Student: How can one small nanobody satisfy a surface that is greasy in one place and charged in the next? The target is intercellular adhesion protein R from Enterobacterales, possibly just one domain of it.
Target sequence: MTQSVTENGTRGPAGHNVRDQIVDAAMQHFAHYGYEKTTVSDLARAIGFSKAYIYKFFESKQAIGEVICSTRLAMIMQHVEVAIADAPGASEQLRRLFRTLSVTGTELFFHERKTL
Starting nanobody: QVQLQESGGGLVQPGGSLRLSCAASGSIFSPYLVGWYRQAPGKQREPVAISALGGLATYAEPVKGRFTISRDNAQNKVYLQMNSLKPEDTAVYYCWLMYTSSTNESWGQGTQVTVSS

In silico complex, binder last:
């Protein structure tokens, strides 16, 4: 391992913050370059970590992708919850649900496929 | 650890306006969602508005057209512009952030908004 991020040893208290940094960088790279074309080595270079340090938090690119998907689903569900919170009945709830899913799905999964 | 502090609450007459601010401090990444919730006395906390990092906003129906959420990522601030206030808007307003999947969220301490003649 030529680049060991363990030289800092201080990553413990910020472990969840480092994990969030990795996920955020991966979200941006997957959105810009595509999931299949982005490697863990690409992510490491983009954020200044070693590949080994990223693997301390995630077993694979697929594991990172799973967190990104669950995060986007949670974001979509939060938008739905806001939209339906005071709906007067099931018909209106369904109408708002589908409209919100359409808008958020388009914006959160397909928006900004390239960033320059 | 992220810390959130709301300001801008107060007493206002019906039809008036207030602008709430939320300052985020600590070690923070660009949150995926920011938002405002409110809790009236004796009621459960309910959502008011949320905004995604790219600006997509969703509003609870009672506030649509009257409230506007915005964010200043450079200053780590979130705002809620509240116009045409009604007595039903009286509540403690809480700032809220989400960083990753639903397990990483932060809440502010709340700011009181009272709409009364």
């Amino acid at each position: 391992m030529t680049q060991s991020v363990t030289e800092n040893g201080t990553r413990g208290p910020a472990g969840h913050n480092v994990r969030d940094q990795i996920v955020d960088a991966a979200m941006q790279h997957f959105a810009h370059y595509g999931y299949e074309k982005t490697t863990v080595s690409d992510l490491a270079r983009a954020i200044g970590f070693s590949k080994a340090y990223i693997y301390k938090f995630f077993e694979s690119k697929q594991a990172i992708g799973e967190v990104i998907c669950s995060t986007r689903l949670a974001m979509i569900m939060q938008h739905v919850e806001v939209a339906i919170a005071d709906a007067p009945g099931a018909s209106e709830q369904l109408r708002r649900l589908f409209r919100t899913l359409s808008v958020t799905g388009t914006e959160l999964f397909f928006h900004e496929r390239k960033t320059l | 650890q992220v810390q959130l502090q709301e300001s801008g609450g107060g007493l206002v007459q019906p039809g008036g306006s207030l602008r709430l601010s939320c300052a985020a401090s600590g070690s923070i990444f660009s949150p995926y969602l920011v938002g405002w919730y409110r809790q009236a006395p004796g009621k459960q906390r309910e959502p008011v508005a949320i905004s995604a990092l790219g600006g997509l906003a969703t509003y609870a129906e009672p506030v649509k057209g009257r409230f506007t959420i915005s964010r200043d990522n450079a200053q780590n601030k979130v705002y809620l512009q509240m116009n045409s206030l009604k007595p039903e808007d009286t509540a403690v307003y809480y700032c809220w952030l989400m960083y990753t999947s639903s397990t990483n969220e932060s809440w502010g301490q709340g700011t009181q908004v009272t709409v009364s003649s």

Tutor: That mixture is the whole problem. The site lies mostly on helices. The target's Met75, Val82 and Ala83 offer apolar surface, Asp20 and Asp24 are acidic, and Arg96 and Arg99 are basic. A binder has to bury grease against grease without stranding a charge. Residue numbers simply count along each chain shown. Keep in mind that the structures and the binding effects come from calculation; no experiment stands behind them.

Student: The first candidate is I50T+L56F, both in CDR2. Does this pair damage binding to the target?

Tutor: It does; binding is predicted to suffer badly, so the parent stays as it is. In the parent, the binder's Ile50 lies against the target's Gln78, His79 and Val82, while Leu56 covers His79, Thr104 and Glu107. With both edits in place, the model finds no reliable placement for the binder, so there are no new contacts to read. One plausible reason is that threonine is more polar than isoleucine and suits Val82 less well. The two edits came together, though, so neither can be blamed alone.

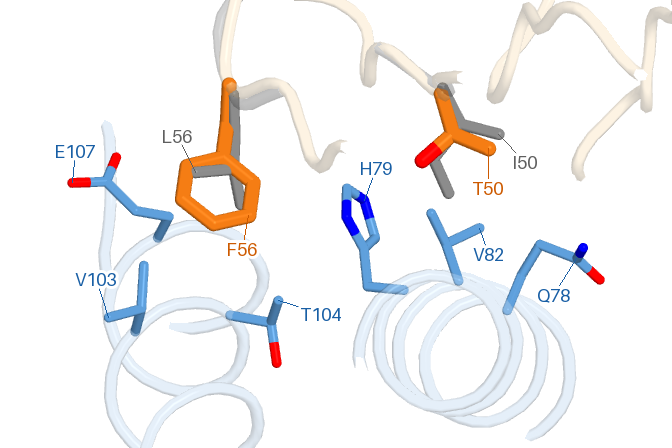
Close-up of I50T and L56F, with the old side chains in gray, the new ones in orange and the target's residues, including His79, Val82 and Glu107, in blue. Dashes in these pictures mark polar contacts in a single prediction; the discussion ignores those that don't recur across predictions.

Student: Next is P31N, in CDR1. We are deciding which designs to keep, so should this variant bind the target worse than the parent?

Tutor: No, about the same as the parent by prediction, and the edit is not carried forward. Pro31 has no lasting contact with the target. Asn31 gains one: its backbone hydrogen-bonds to the target's Asp24, and it rests against that residue. The binder's Ser30 also picks up hydrogen bonds to Asp24 and Gln28, and Thr100 reaches Met75. In exchange, the binder's Tyr32 loses its packing on Met27 and Met75. Perhaps the polar gains and the apolar losses roughly cancel.

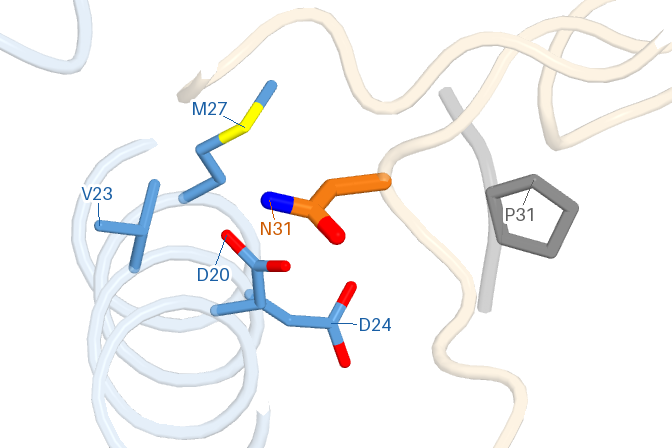
Close-up of P31N beside the target's Asp20, Val23, Asp24 and Met27.

Student: Now I50W+Y99D, one edit in CDR2 and one in CDR3. Which direction does the affinity for the target move?

Tutor: Downward, and by a large margin in the predictions, so the parent is kept. Ile50 is the residue packed on Gln78, His79 and Val82; Tyr99 only grazes the target's Asp20. The variant gets no dependable pose, which leaves its contacts unknown. Asp99 may be part of the trouble, since it puts a negative charge near an acidic residue, but tryptophan is also far bulkier than isoleucine, and this candidate cannot separate the two.

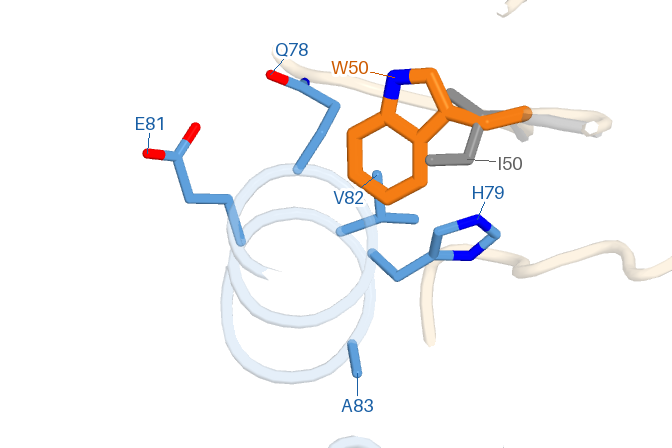
Close-up of I50W beside the target's Gln78, His79 and Val82.

Student: The candidate after that is T58R+N104Q. Is binding preserved, improved or reduced?

Tutor: Reduced, severely, according to the model; neither edit is kept. The binder's Thr58, in CDR2, hydrogen-bonds to the target's His79 and packs on His79, Val82 and Ala83. Asn104, in CDR3, makes only slight contact with Asp20. Once again the variant cannot be placed with any certainty. Arginine is long and charged where a compact side chain had sat against apolar neighbors, which may be why the fit fails, although N104Q was changed at the same time.

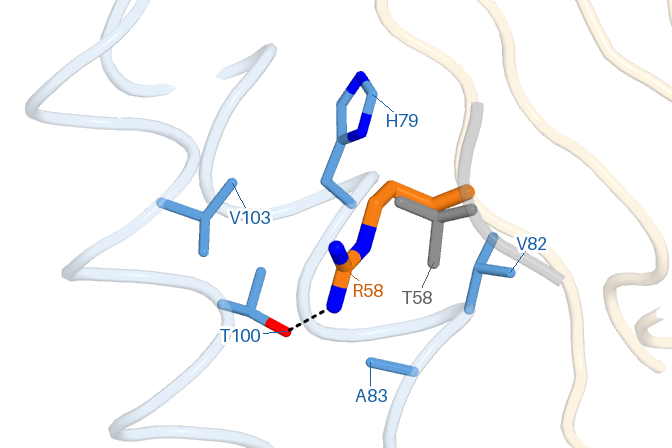
Close-up of T58R beside the target's His79, Val82 and Ala83.

Student: Consider S30R+M98F, in CDR1 and CDR3. Is binding gained or reduced?

Tutor: Gained, clearly, in the predictions, and both edits enter the parent. Ser30 had no steady partner on the target; Arg30 forms a salt bridge with the target's Asp24. Met98 packed on Met75, and Phe98 now covers both Ala74 and Met75. Opposite charges at one end and an aromatic ring on apolar surface at the other both suit this site. How much each contributes is not resolved.

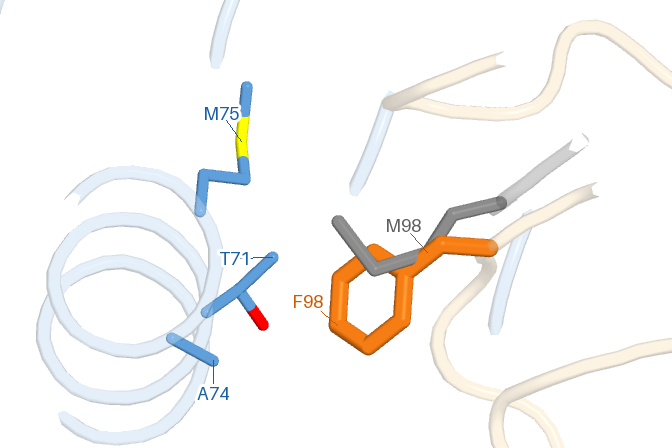
Close-up of M98F beside the target's Thr71, Ala74 and Met75.

Student: On that new parent, P31N returns in the company of two others: P31N+Y59D+T103Y. Does this set damage binding?

Tutor: It doesn't; binding is predicted to improve plainly, and all three edits are carried forward. The binder shifts on the target. Asn31 now packs on Val23, and Tyr103, in CDR3, packs on Ala74, where Thr103 had no steady contact. Asp59, in CDR2, merely brushes Val82, as Tyr59 did. Arg30 adds a backbone hydrogen bond to Asp24 and packing on Met27 and Gln28. There are costs: Tyr32 leaves Thr71 and Met75, and Tyr37 loses its hydrogen bond to Gln78. The broader reach of Arg30 may outweigh them, but the credit belongs to the set. P31N alone was neutral on the earlier parent.

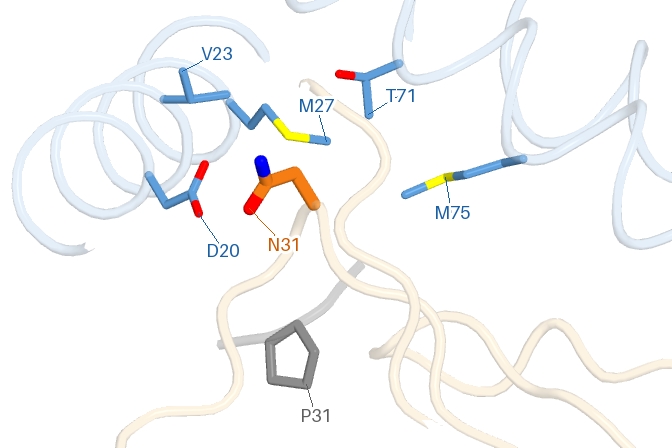
Close-up of P31N beside the target's Asp20, Val23, Met27 and Met75.

Student: F29Y, in CDR1, keeps the ring and adds a hydroxyl. Should it bind the target worse than the parent?

Tutor: No, about the same, as far as the model can tell, and Phe29 stays in the parent. Phe29 packs on the target's Asn17, Asp20, Gln21 and Asp24. Tyr29 keeps all of these except Asn17. Elsewhere, the binder's Lys64 comes close to the target's Arg99, a pairing of like charges. The retained aromatic ring probably explains why so little changes.

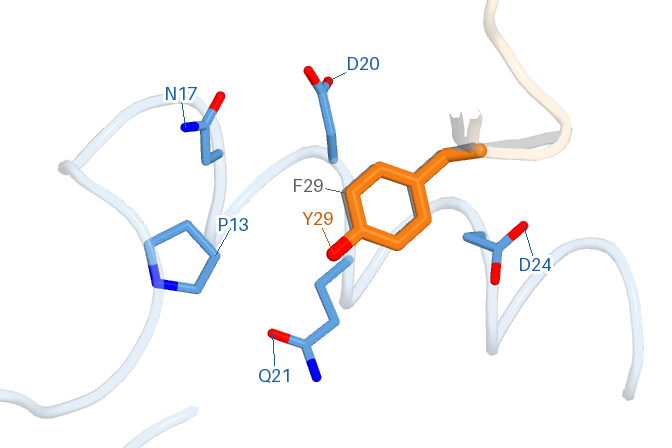
Close-up of F29Y beside the target's Asn17, Asp20, Gln21 and Asp24.

Student: What if the ring is removed altogether, with F29G? Which way does the affinity move?

Tutor: Downward, by a plain margin in the predictions, so Phe29 stays. Gly29 has only a faint contact with Asp24. The damage spreads to its neighbors: Arg30 loses its salt bridge with Asp24, and Tyr32 loses its hydrogen bond to, and packing on, Asp20. The binder's Tyr99 does gain packing on Asp20, but that evidently doesn't compensate. Glycine has no side chain to cover this surface, which is the likely root of the loss.

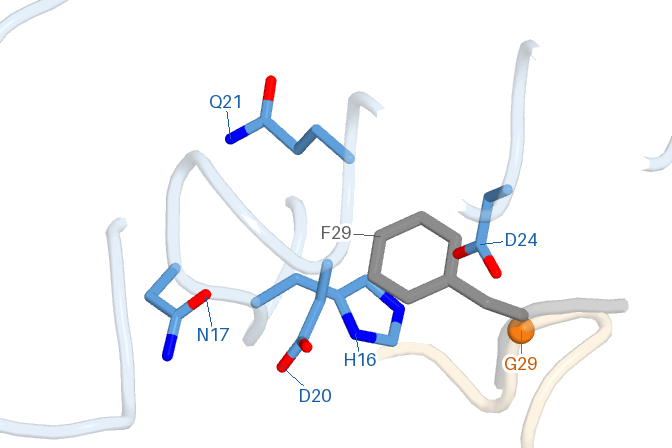
Close-up of F29G beside the target's Asn17, Asp20, Gln21 and Asp24.

Student: And F29D, which puts a charge there? Is binding preserved, improved or reduced?

Tutor: Reduced, and heavily, by the model's reckoning; the parent is unchanged. Asp29 gives up the whole Phe29 contact and only grazes the target's His16. Arg30 loses its backbone hydrogen bond to Asp24 and its packing on Met27 and Gln28. Besides removing the ring, the edit brings a negative charge toward a region holding Asp20 and Asp24, so repulsion probably adds to the loss.

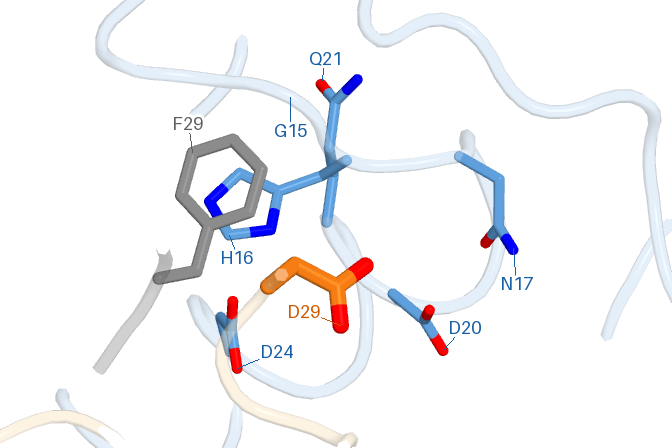
Close-up of F29D beside the target's His16, Asp20, Gln21 and Asp24.

Student: I50F+Y103I swaps one apolar side chain for an aromatic one and does the reverse in CDR3. Is binding gained or reduced?

Tutor: Reduced, with a large predicted drop, and neither edit is kept. Ile50 still holds Gln78, His79 and Val82 in the parent, and Tyr103 lies on Ala74. The variant has no trustworthy pose, so its contacts can't be compared. Phenylalanine is apolar but larger than isoleucine, so size may matter at position 50. The loss of Tyr103 is an equally open explanation.

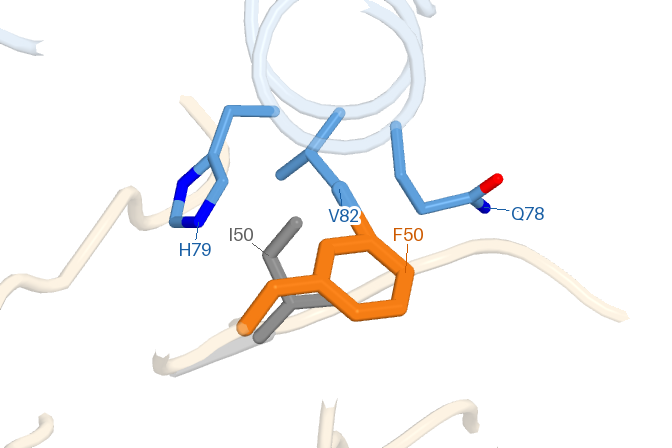
Close-up of I50F beside the target's Gln78, His79 and Val82.

Student: Three neighbors in CDR1 change together in N31E+Y32L+L33I. Does that damage binding?

Tutor: It does; binding is expected to suffer greatly, and the parent stands. There, Asn31 packs on Val23, Tyr32 hydrogen-bonds to and packs on Asp20, and Leu33 covers Met75 and Gln78. The model cannot settle the variant on the target. Glu31 would bring a negative charge near Asp20 and Asp24, a reasonable suspect, but with three edits it is only a suspect.

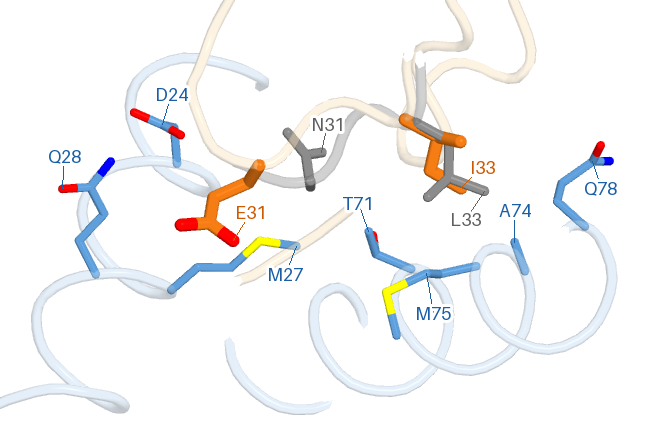
Close-up of N31E and L33I beside the target's Asp24, Met27, Met75 and Gln78.

Student: N31D+L33I leaves Tyr32 alone. Should this one bind worse than the parent?

Tutor: Yes, much worse than the parent in the predictions, so it is set aside. The contacts at stake are Asn31 on Val23 and Leu33 on Met75 and Gln78, and again no firm pose emerges. An acid at position 31, close to the target's acids, remains a likely problem. Still, L33I is present in both candidates, so its share is unknown.

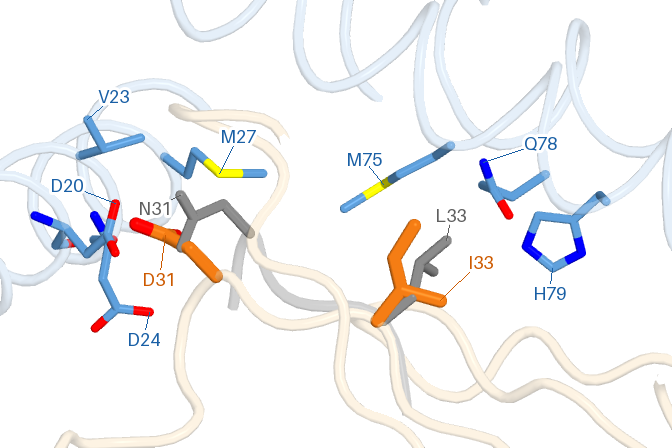
Close-up of N31D and L33I beside the target's Val23, Asp24, Met75 and Gln78.

Student: Y32W+T58S+S102D touches all three loops. Which direction does the affinity move?

Tutor: Downward, plainly though not drastically, by prediction; none of the three is adopted. Trp32 keeps both the hydrogen bond to Asp20 and the packing on it. Ser58 keeps its hydrogen bond to His79 but no longer packs on Ala83. Asp102, in CDR3, packs on the target's His16, which Ser102 only skimmed. Serine's smaller side chain may account for part of the loss, but the contacts alone don't explain it fully.

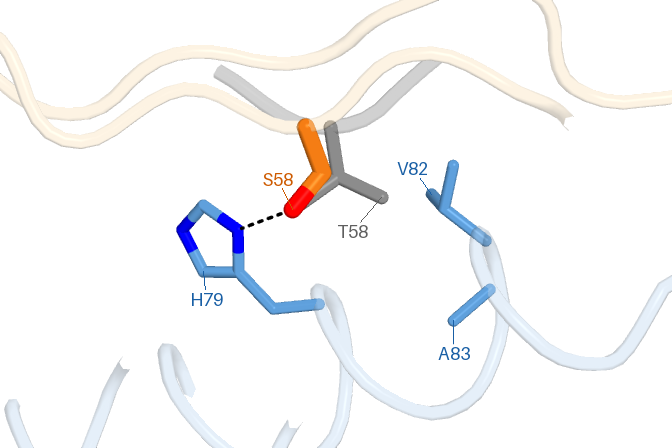
Close-up of T58S beside the target's His79, Val82 and Ala83.

Student: A57S+Y99W+Y103F looks gentle. Is binding preserved, improved or reduced?

Tutor: Reduced, and by a wide margin in the model, so the parent is retained. Yet the contacts hardly differ. Position 57 skims His79 before and after, Trp99 still grazes Asp20 but not His16, and Phe103 stays packed on Ala74. Nothing there accounts for so large a drop, and I'd rather leave it unexplained than pick a culprit.

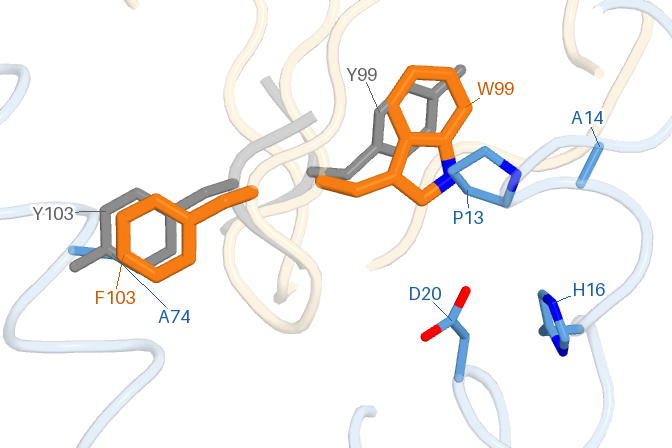
Close-up of Y99W and Y103F beside the target's His16, Asp20 and Ala74.

Student: T100A trims a CDR3 side chain. Is binding gained or reduced?

Tutor: Gained, plainly, in the predictions, and Ala100 joins the parent. Thr100 packed on the target's Thr71 and Met75; Ala100 keeps only Met75. Meanwhile the binder's Phe98 packs on Ala74, though Lys64 again sits near Arg99. A small apolar side chain may simply suit the surface around Met75 better than a polar one.

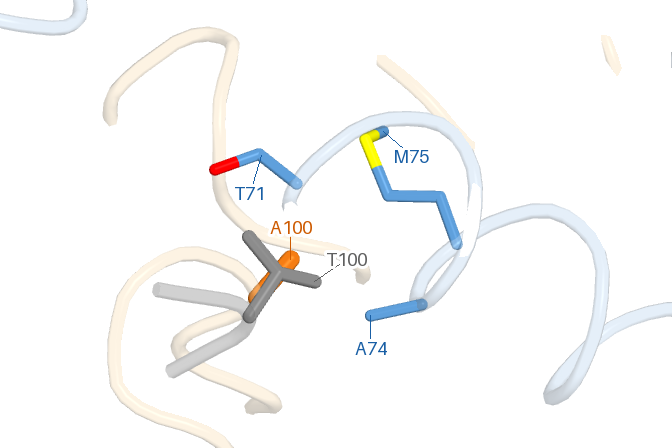
Close-up of T100A beside the target's Thr71, Ala74 and Met75.

Student: Finally for CDR1, F29S+R30S, joined by D59Y in CDR2. Does this set damage binding?

Tutor: It does; the predicted loss is large, and the parent keeps Phe29, Arg30 and Asp59. Ser29 barely meets Asp24, whereas Phe29 packed on Asp20, Gln21 and Asp24. Ser30 still hydrogen-bonds to Asp24, but the salt bridge is gone, along with the packing on Met27 and Gln28. Asn31 and Tyr32 both lose hydrogen bonds to Asp20. Position 59 only brushes Val82 either way. Losing the ring and the positive charge together is the likeliest reason.

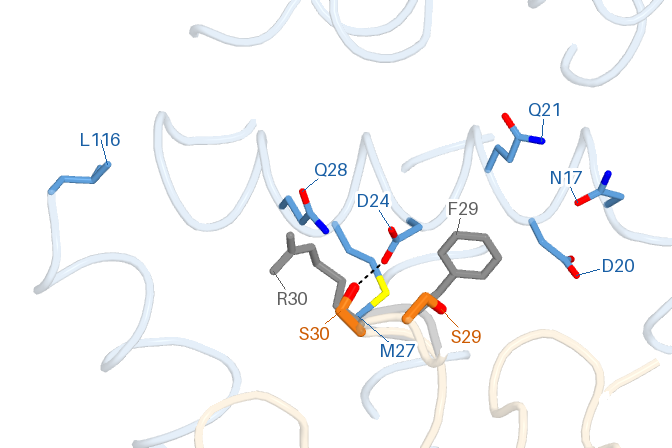
Close-up of F29S and R30S beside the target's Asp20, Gln21, Asp24 and Met27.

Student: So which design stands at the end?

Tutor: The parent that gained T100A. It carries S30R, P31N, Y59D, M98F, T100A and T103Y, and is predicted to bind far better than the starting nanobody.
Final nanobody: QVQLQESGGGLVQPGGSLRLSCAASGSIFRNYLVGWYRQAPGKQREPVAISALGGLATDAEPVKGRFTISRDNAQNKVYLQMNSLKPEDTAVYYCWLFYASSYNESWGQGTQVTVSS

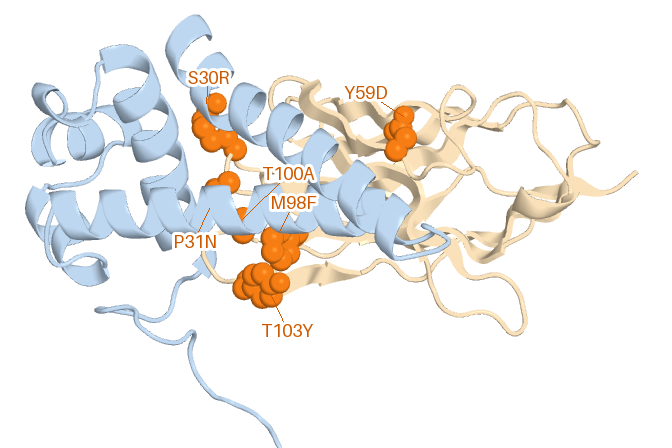
The whole final complex, with the target in pale blue, the binder in pale orange and the side chains that differ from the start as orange spheres.

Student: What does this target want from a binder, then?

Tutor: The predictions favor matching each patch in kind. Facing the target's Asp20 and Asp24, position 29 wants an aromatic ring: phenylalanine and tyrosine score alike, while glycine and aspartate alone each lose. Arginine at 30 suits Asp24, though it was never tested by itself. Asparagine is acceptable at 31, and acids near these aspartates are best avoided.

Around Ala74 and Met75, the favored design has phenylalanine at 98, small alanine at 100 and tyrosine at 103. Only the alanine was isolated. Along Gln78, His79 and Val82, keep Ile50 and Thr58. Threonine, tryptophan and phenylalanine at 50, and arginine and serine at 58, all appear in weaker candidates, but always with other edits. Leu33 and Leu56 deserve the same caution. Lys64, near the target's Arg99, is a possible weak spot that no edit has probed.